Substitutions in a minibinder against a LytTR-type domain

A binder for this site had to cover exposed nonpolar side chains while accommodating the charged groups and backbone atoms around them. The target was an HTH LytTR-type domain-containing protein from Lachnospiraceae, whose strands, loops and helices placed leucines and methionines close to lysines, arginines and aspartates.

Target sequence: MKINQFRDPGLEEDYMDVHYREYNDEIRRILALTESGNTLWGKREGVQSCLSPEEIYYFETVDRKCFACLKEEVYQVEFGIQSAVERFGPLGFVRISKSAAVNVYKVRQLTADMNMRMQLLLDNGEKVVLNRSYKNEFLQFIKERRMQK

Starting binder sequence: SEEEAERKAEFFKELLEEFRRRIREILEEPEDVLKRVLIRYFEEANEVIHELTEDEELRATLFAEGIEFYFDMAELIEEAAEEKRRRQ

Co-folded model of the target and the binder:
Amino acid sequence: MKINQFRDPGLEEDYMDVHYREYNDEIRRILALTESGNTLWGKREGVQSCLSPEEIYYFETVDRKCFACLKEEVYQVEFGIQSAVERFGPLGFVRISKSAAVNVYKVRQLTADMNMRMQLLLDNGEKVVLNRSYKNEFLQFIKERRMQK
Amino acid sequence: SEEEAERKAEFFKELLEEFRRRIREILEEPEDVLKRVLIRYFEEANEVIHELTEDEELRATLFAEGIEFYFDMAELIEEAAEEKRRRQ
Repeated sequence: MKINQFRDPGLEEDYMDVHYREYNDEIRRILALTESGNTLWGKREGVQSCLSPEEIYYFETVDRKCFACLKEEVYQVEFGIQSAVERFGPLGFVRISKSAAVNVYKVRQLTADMNMRMQLLLDNGEKVVLNRSYKNEFLQFIKERRMQK
Repeated sequence: SEEEAERKAEFFKELLEEFRRRIREILEEPEDVLKRVLIRYFEEANEVIHELTEDEELRATLFAEGIEFYFDMAELIEEAAEEKRRRQ
């Protein structure tokens, strides 16, 4: 692996470009070292991008792969729903089912259907389902967040 | 103001209690009728939340009350439907 370093005092912010032929364990470990508080890496069409958690609407697991769903784009992330809730709970992420967590600040409205499932309508027009088994966890999350203010 | 927020929360709670009462009064209706009524009341409650306030914190509190109402009534409807089936 070749590494070039450049000092450029004119930059508005530090950044890093990572170029690779194959996304492998070495690249994954390097990118994991760059993650911090409010940033994370997501993969789309073979390209890694730095994502802002405030722009993520929900996380969802499909076929044992976890995805961060933004307004119009979907990225695969290298962690699961439990990790997402633990890391980003302070930013408003709460579990809504075994396979999903939602950003409560992206919820515009609540709806229901004839199967008695509650749907959360998000600001981008998408709907996600609040599973009845996770109702108390969802309500507790809102209560705890209010008390900490 | 804190007093204004408390009055709005009390109004919303009273609205939900009225919806609970109305659903309990019609529990002998067919399950699909009860579900349609619950869905309509839930939609009305959500519209009222948006009309009542633009304060994000108060809206979150009212949403939580609406969620509790919905699942409480959904459970009641399911229990009533199961009991009616056992009587037949």

All complexes were modeled, and every binding outcome was a prediction drawn from them rather than a measurement. Substitutions were made in the 88-residue binder, and every residue numbered above 100 belonged to the target. Each design was compared with the parent sequence, the best one up to that point.

1. E to D at position 57 shortened a helix 3 side chain that only grazed target K149. Predicted binding was essentially unchanged, and the parent sequence was kept. D57 rested against K149 and formed a salt bridge, which may have been too exposed to water to add much.

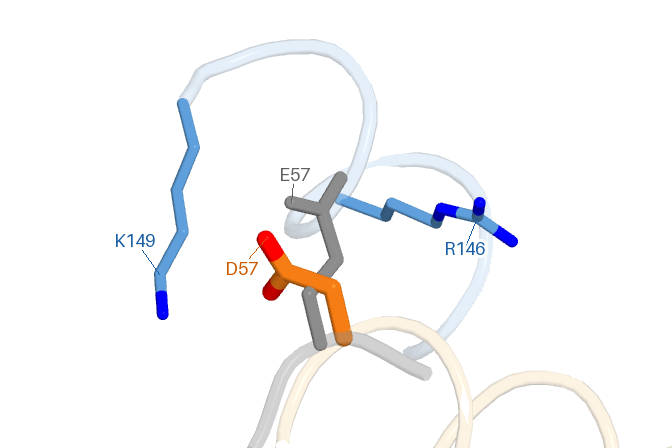
E to D at position 57, with the old side chain in gray, the new one in orange, and target R146 and K149 in blue. These views use one predicted model apiece and draw its polar contacts as dashes; the text goes by what most predictions agree on, which may be fewer bonds.

2. I to Q at position 67 replaced a helix 3 residue lying against target L110, M118, L130, F138 and L139. The predicted loss was large, and isoleucine stayed. No reliable binding arrangement emerged. A polar amide among these nonpolar side chains would probably shed its water without finding replacement hydrogen bonds.

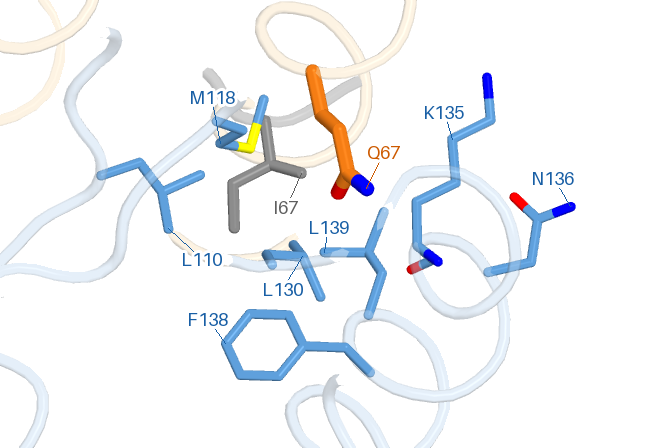
I to Q at position 67, with target residues including L110, M118, L130, F138 and L139.

3. K to S at position 35 trimmed a helix 2 lysine that touched target M114 and M116. The design ranked lower and was set aside. S35 reached only M116, while binder I39 lost its contact with M116 and binder H50 its hydrogen bond to the R108 backbone. Lysine's long hydrocarbon stem had likely served as a packing surface for the methionines.

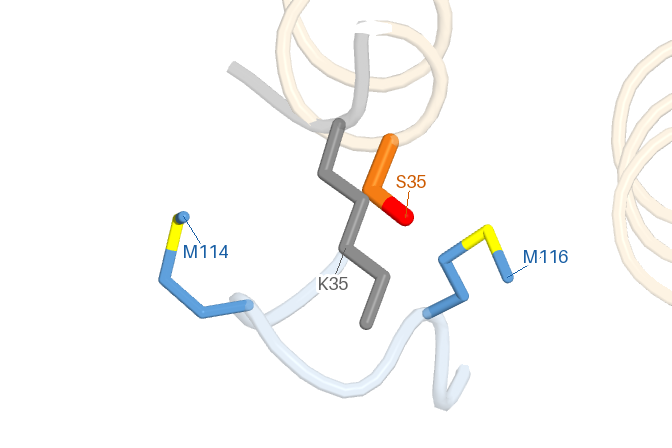
K to S at position 35, beside target M114 and M116.

4. Y to M at position 70 exchanged a helix 3 residue that covered target A112, M116 and M118 and hydrogen-bonded to the M116 backbone. Predicted affinity was about level, so the parent sequence stood. Methionine kept the packing partners without the hydrogen bond, suggesting that nonpolar coverage mattered more here.

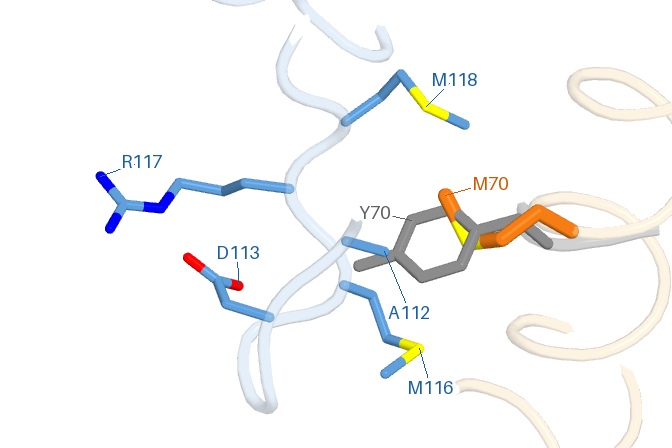
Y to M at position 70, with target A112, D113, M116, R117 and M118.

5. E to K at position 57 was paired with F to R at position 71. The glutamate had brushed target K149, and the phenylalanine, on helix 3, had lain against M118, R132 and K135. The pair ranked far lower and was dropped. The binder could not be placed with confidence. Both substitutions put positive charge near basic target residues, and one removed an aromatic ring, but their effects could not be separated.

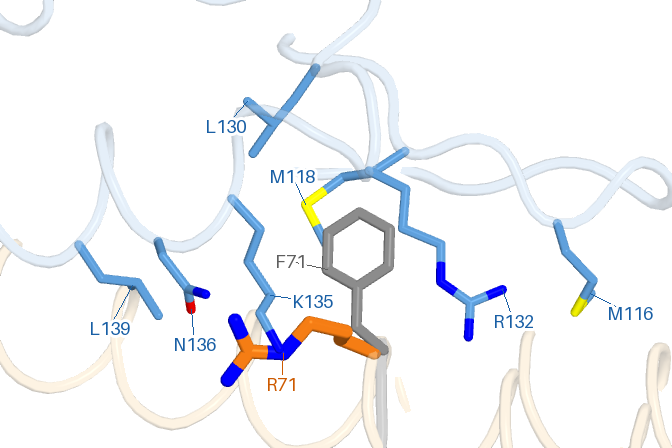
F to R at position 71, overlaid on the parent pose near target M118, R132 and K135.

6. I to V at position 39 came with A to L at position 64. On helix 2, I39 had contacted target A112, D113, M114 and M116; on helix 3, A64 had met I142. Predicted binding was sharply reduced, and neither substitution was retained. The modeled complex was too uncertain to interpret. Lost packing at 39, crowding at 64, or both could have been responsible.

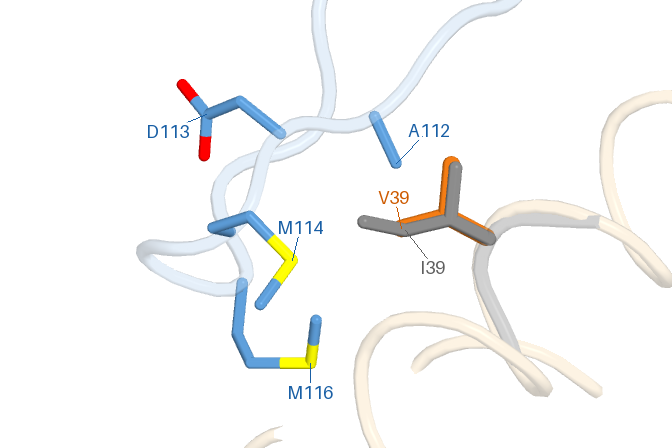
I to V at position 39, overlaid on the parent pose with target A112, D113, M114 and M116.

7. T to S at position 61 removed a methyl group from a helix 3 residue in marginal contact with target R146. The predicted effect was neutral, leaving threonine in place. Serine touched R146 and hydrogen-bonded to it, perhaps merely replacing bonds that both had made with water.

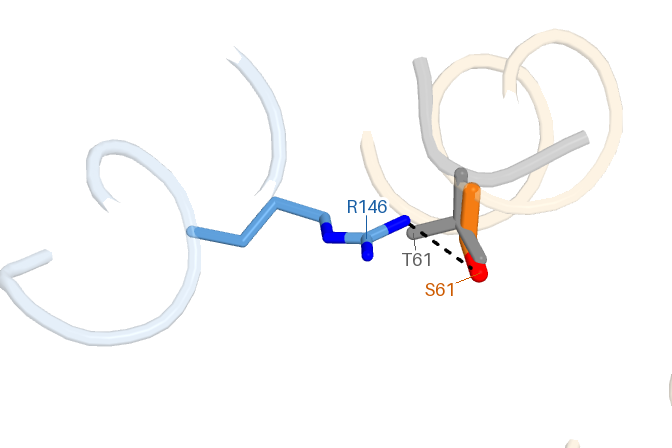
T to S at position 61, beside target R146.

8. A to G at position 60 deleted a helix 3 methyl group that scarcely reached target I142. The design ranked alongside the parent sequence and was not adopted. Glycine remained at the fringe of I142. Binder E68 gained a salt bridge to K143 while binder I67 lost touch with L130, shifts that may have offset each other.

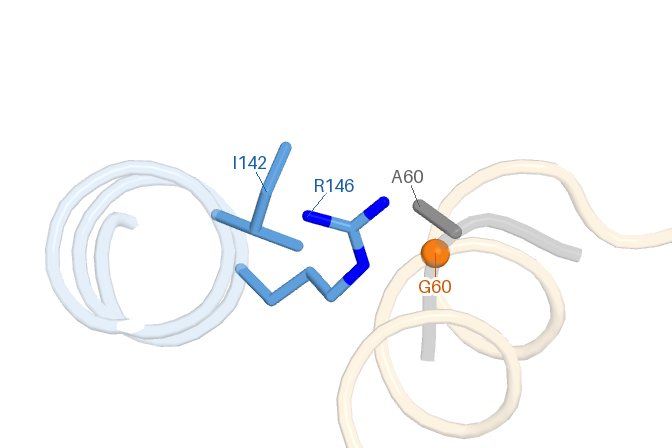
A to G at position 60, with target I142 and R146.

9. D to E at position 32 and V to I at position 37 enlarged two helix 2 residues. D32 had skimmed target M114, and V37 had no consistent target partner. Predicted affinity hardly moved, and both were left behind. Neither new side chain engaged the target further, consistent with positions outside the main interface.

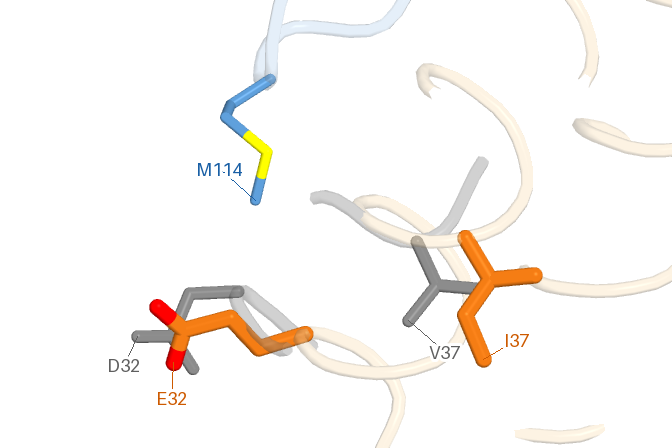
D to E at position 32 and V to I at position 37, with target M114.

10. A to V at position 64 added bulk where alanine had touched target I142. There was no clear predicted gain or loss, so alanine remained. Valine reached L139, I142 and K143, and binder E68 formed a salt bridge with K143. Losses elsewhere may have canceled this: binder N46 no longer packed against L110, nor I67 against L130, and H50 lost its bond to the R108 backbone.

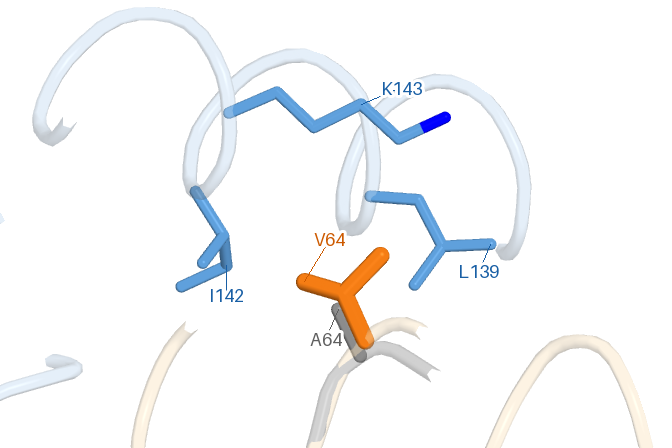
A to V at position 64, with target L139, I142 and K143.

11. E to S at position 75 removed a helix 3 charge that had no persistent contact with the target. Predicted binding stayed much the same, as did the choice of parent sequence. Serine also found no steady partner, which probably explained the indifference.

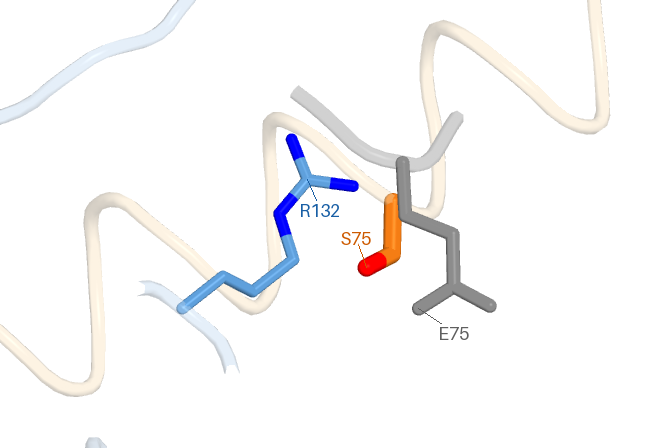
E to S at position 75, with target R132.

12. E to K at position 56 reversed the charge of a helix 3 residue resting on target Y105. The predicted gain was large, and this design became the parent sequence. K56 formed a salt bridge with D123 in a target loop. The likely reason was that an acid near another acid had given way to a complementary charge, turning repulsion into attraction.

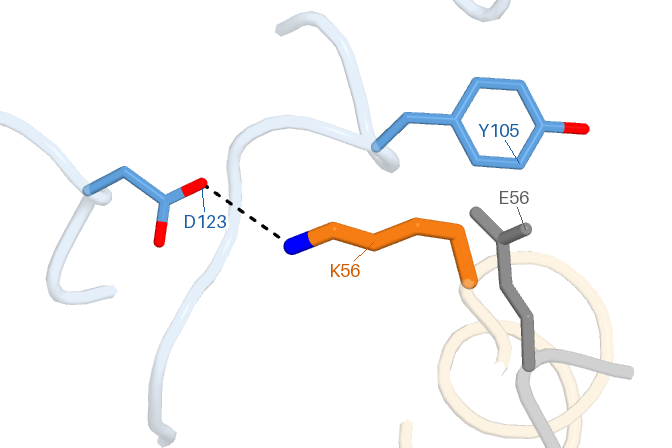
E to K at position 56, with target Y105 and D123.

13. Y to F at position 70 removed the hydroxyl from the tyrosine that bonded to the target M116 backbone and lay over A112, M116 and M118. Predicted affinity was higher, and F70 was carried forward with K56. The ring kept its packing partners, and binder A74 picked up contact with M116. Given methionine's neutral result, the hydroxyl seemed dispensable, while a rigid, wholly nonpolar ring apparently suited this patch best.

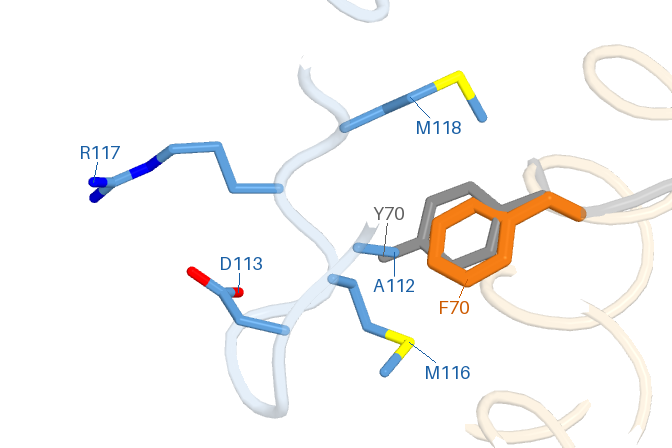
Y to F at position 70, with target A112, D113, M116, R117 and M118.

14. E to D at position 57 was made in the updated parent sequence, where E57 touched target Y105 and K149 and hydrogen-bonded to Y105. The predicted effect was negligible, and glutamate stayed. Aspartate preserved the Y105 interactions and traded packing against K149 for a salt bridge, seemingly an even exchange.

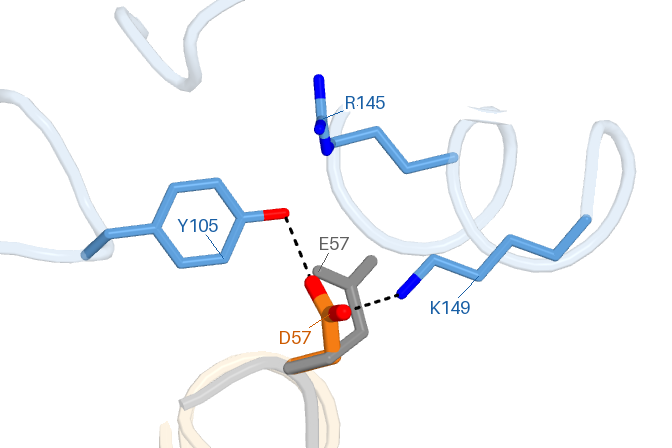
E to D at position 57, with target Y105, R145 and K149.

15. F to S at position 71 took away a ring that contacted target M118, L130, R132 and K135. Predicted binding was reduced, so phenylalanine was kept. Serine touched only K135, with a hydrogen bond, and binder D72 lost its salt bridge to that lysine. New contacts from binder E57 and I67 apparently could not make up for the missing aromatic surface.

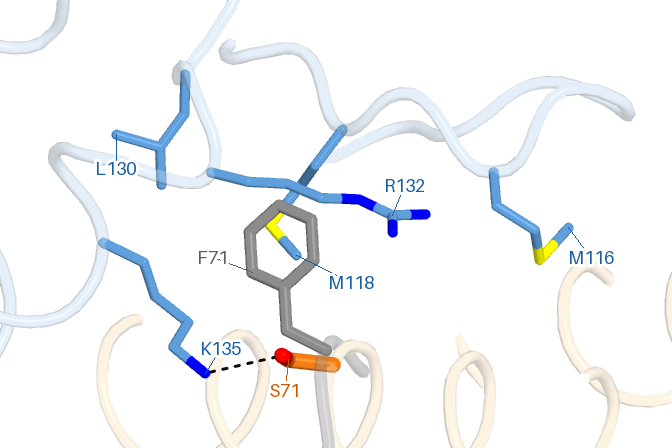
F to S at position 71, with target M116, M118, L130, R132 and K135.

16. F to V at position 42 was combined with E to D at position 57. From helix 2, F42 had spanned target L110, T111, A112 and M118, while E57 had engaged Y105 and K149. The design ranked higher, and both substitutions entered the parent sequence. V42 touched only L110, and D57 added a salt bridge to K149. Binder I39 gained contact with A112 and F70 with R117, although I67 left M118 and binder D72 and E78 lost their salt bridges. Since D57 alone had been neutral, the gain probably required V42, alone or in combination; its smaller size may have let neighbors settle against the target strands.

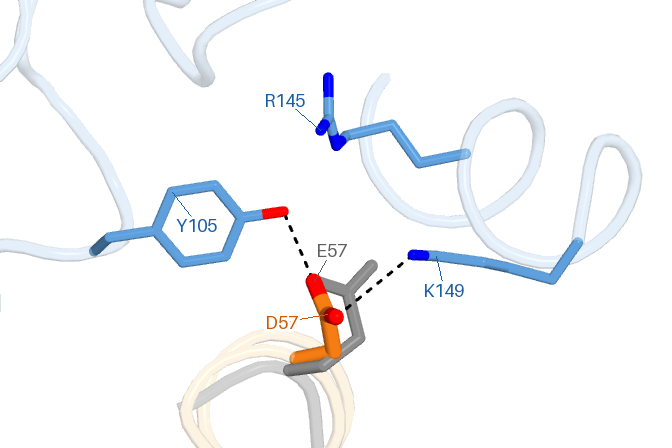
E to D at position 57, shown near target Y105, R145 and K149.

17. L to F at position 38 accompanied F to I at position 70. L38, on helix 2, had just reached target M116, whereas F70 had covered A112, M116, R117 and M118. The predicted effect was negative, and the pair was discarded. F38 took over A112 and M116, and I70 met L110 and M118. Binder I67 and I77 gained contacts, but R36 lost M114 and I39 lost A112 and D113. Moving the ring between helices may have disturbed the fit, though neither substitution was tested alone.

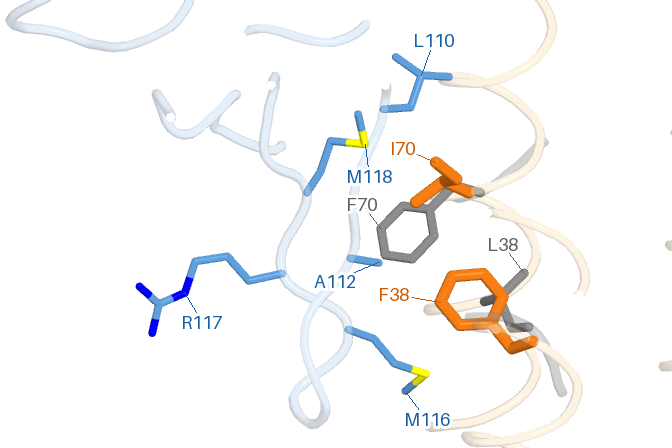
L to F at position 38 and F to I at position 70, with target L110, A112, M116, R117 and M118.

18. I to V at position 39 shortened the side chain contacting target A112, D113, M114 and M116. Predicted binding was roughly unchanged, and the parent sequence was retained. Valine kept A112 and D113 but lost the methionines, while binder V42 gained A112. This tolerance pointed toward L64, or the pairing, as the problem in design 6, although the parent sequence had since changed.

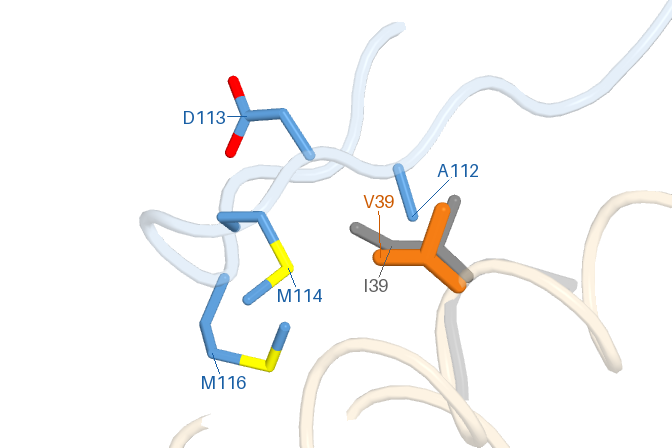
I to V at position 39, with target A112, D113, M114 and M116.

Design 16 was the best overall and ranked far higher than the start, with a confidently predicted interface. It carried F to V at position 42, E to K at position 56, E to D at position 57 and Y to F at position 70.

Final binder sequence: SEEEAERKAEFFKELLEEFRRRIREILEEPEDVLKRVLIRYVEEANEVIHELTEDKDLRATLFAEGIEFFFDMAELIEEAAEEKRRRQ

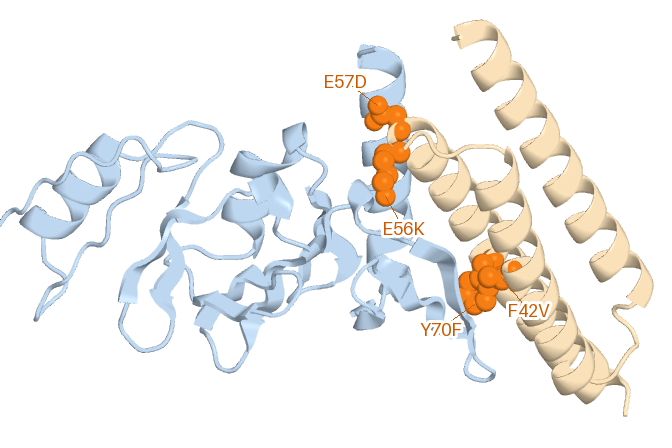
The final complex, with the target in pale blue, the binder in pale orange and side chains that differ from the start as orange spheres.

The predictions favored a nonpolar center on binder helix 3, with isoleucine at 67 and phenylalanines at 70 and 71 covering target L110, M116, M118, L130 and F138. On helix 2, they favored a long side chain at 35 against the target methionines, isoleucine or valine at 39, and a compact valine at 42, tested only alongside aspartate at 57. Binder N46 and H50 hydrogen-bonded to the target backbone but were never varied. The clearest charge preference was for lysine at 56, opposite target D123, whereas extra polar contacts from 57 or 61 did little alone. The models disfavored polar replacements at 67 and 71, serine at 35, and moving the ring from 70 to 38, and they suggested caution with anything larger than valine at 64.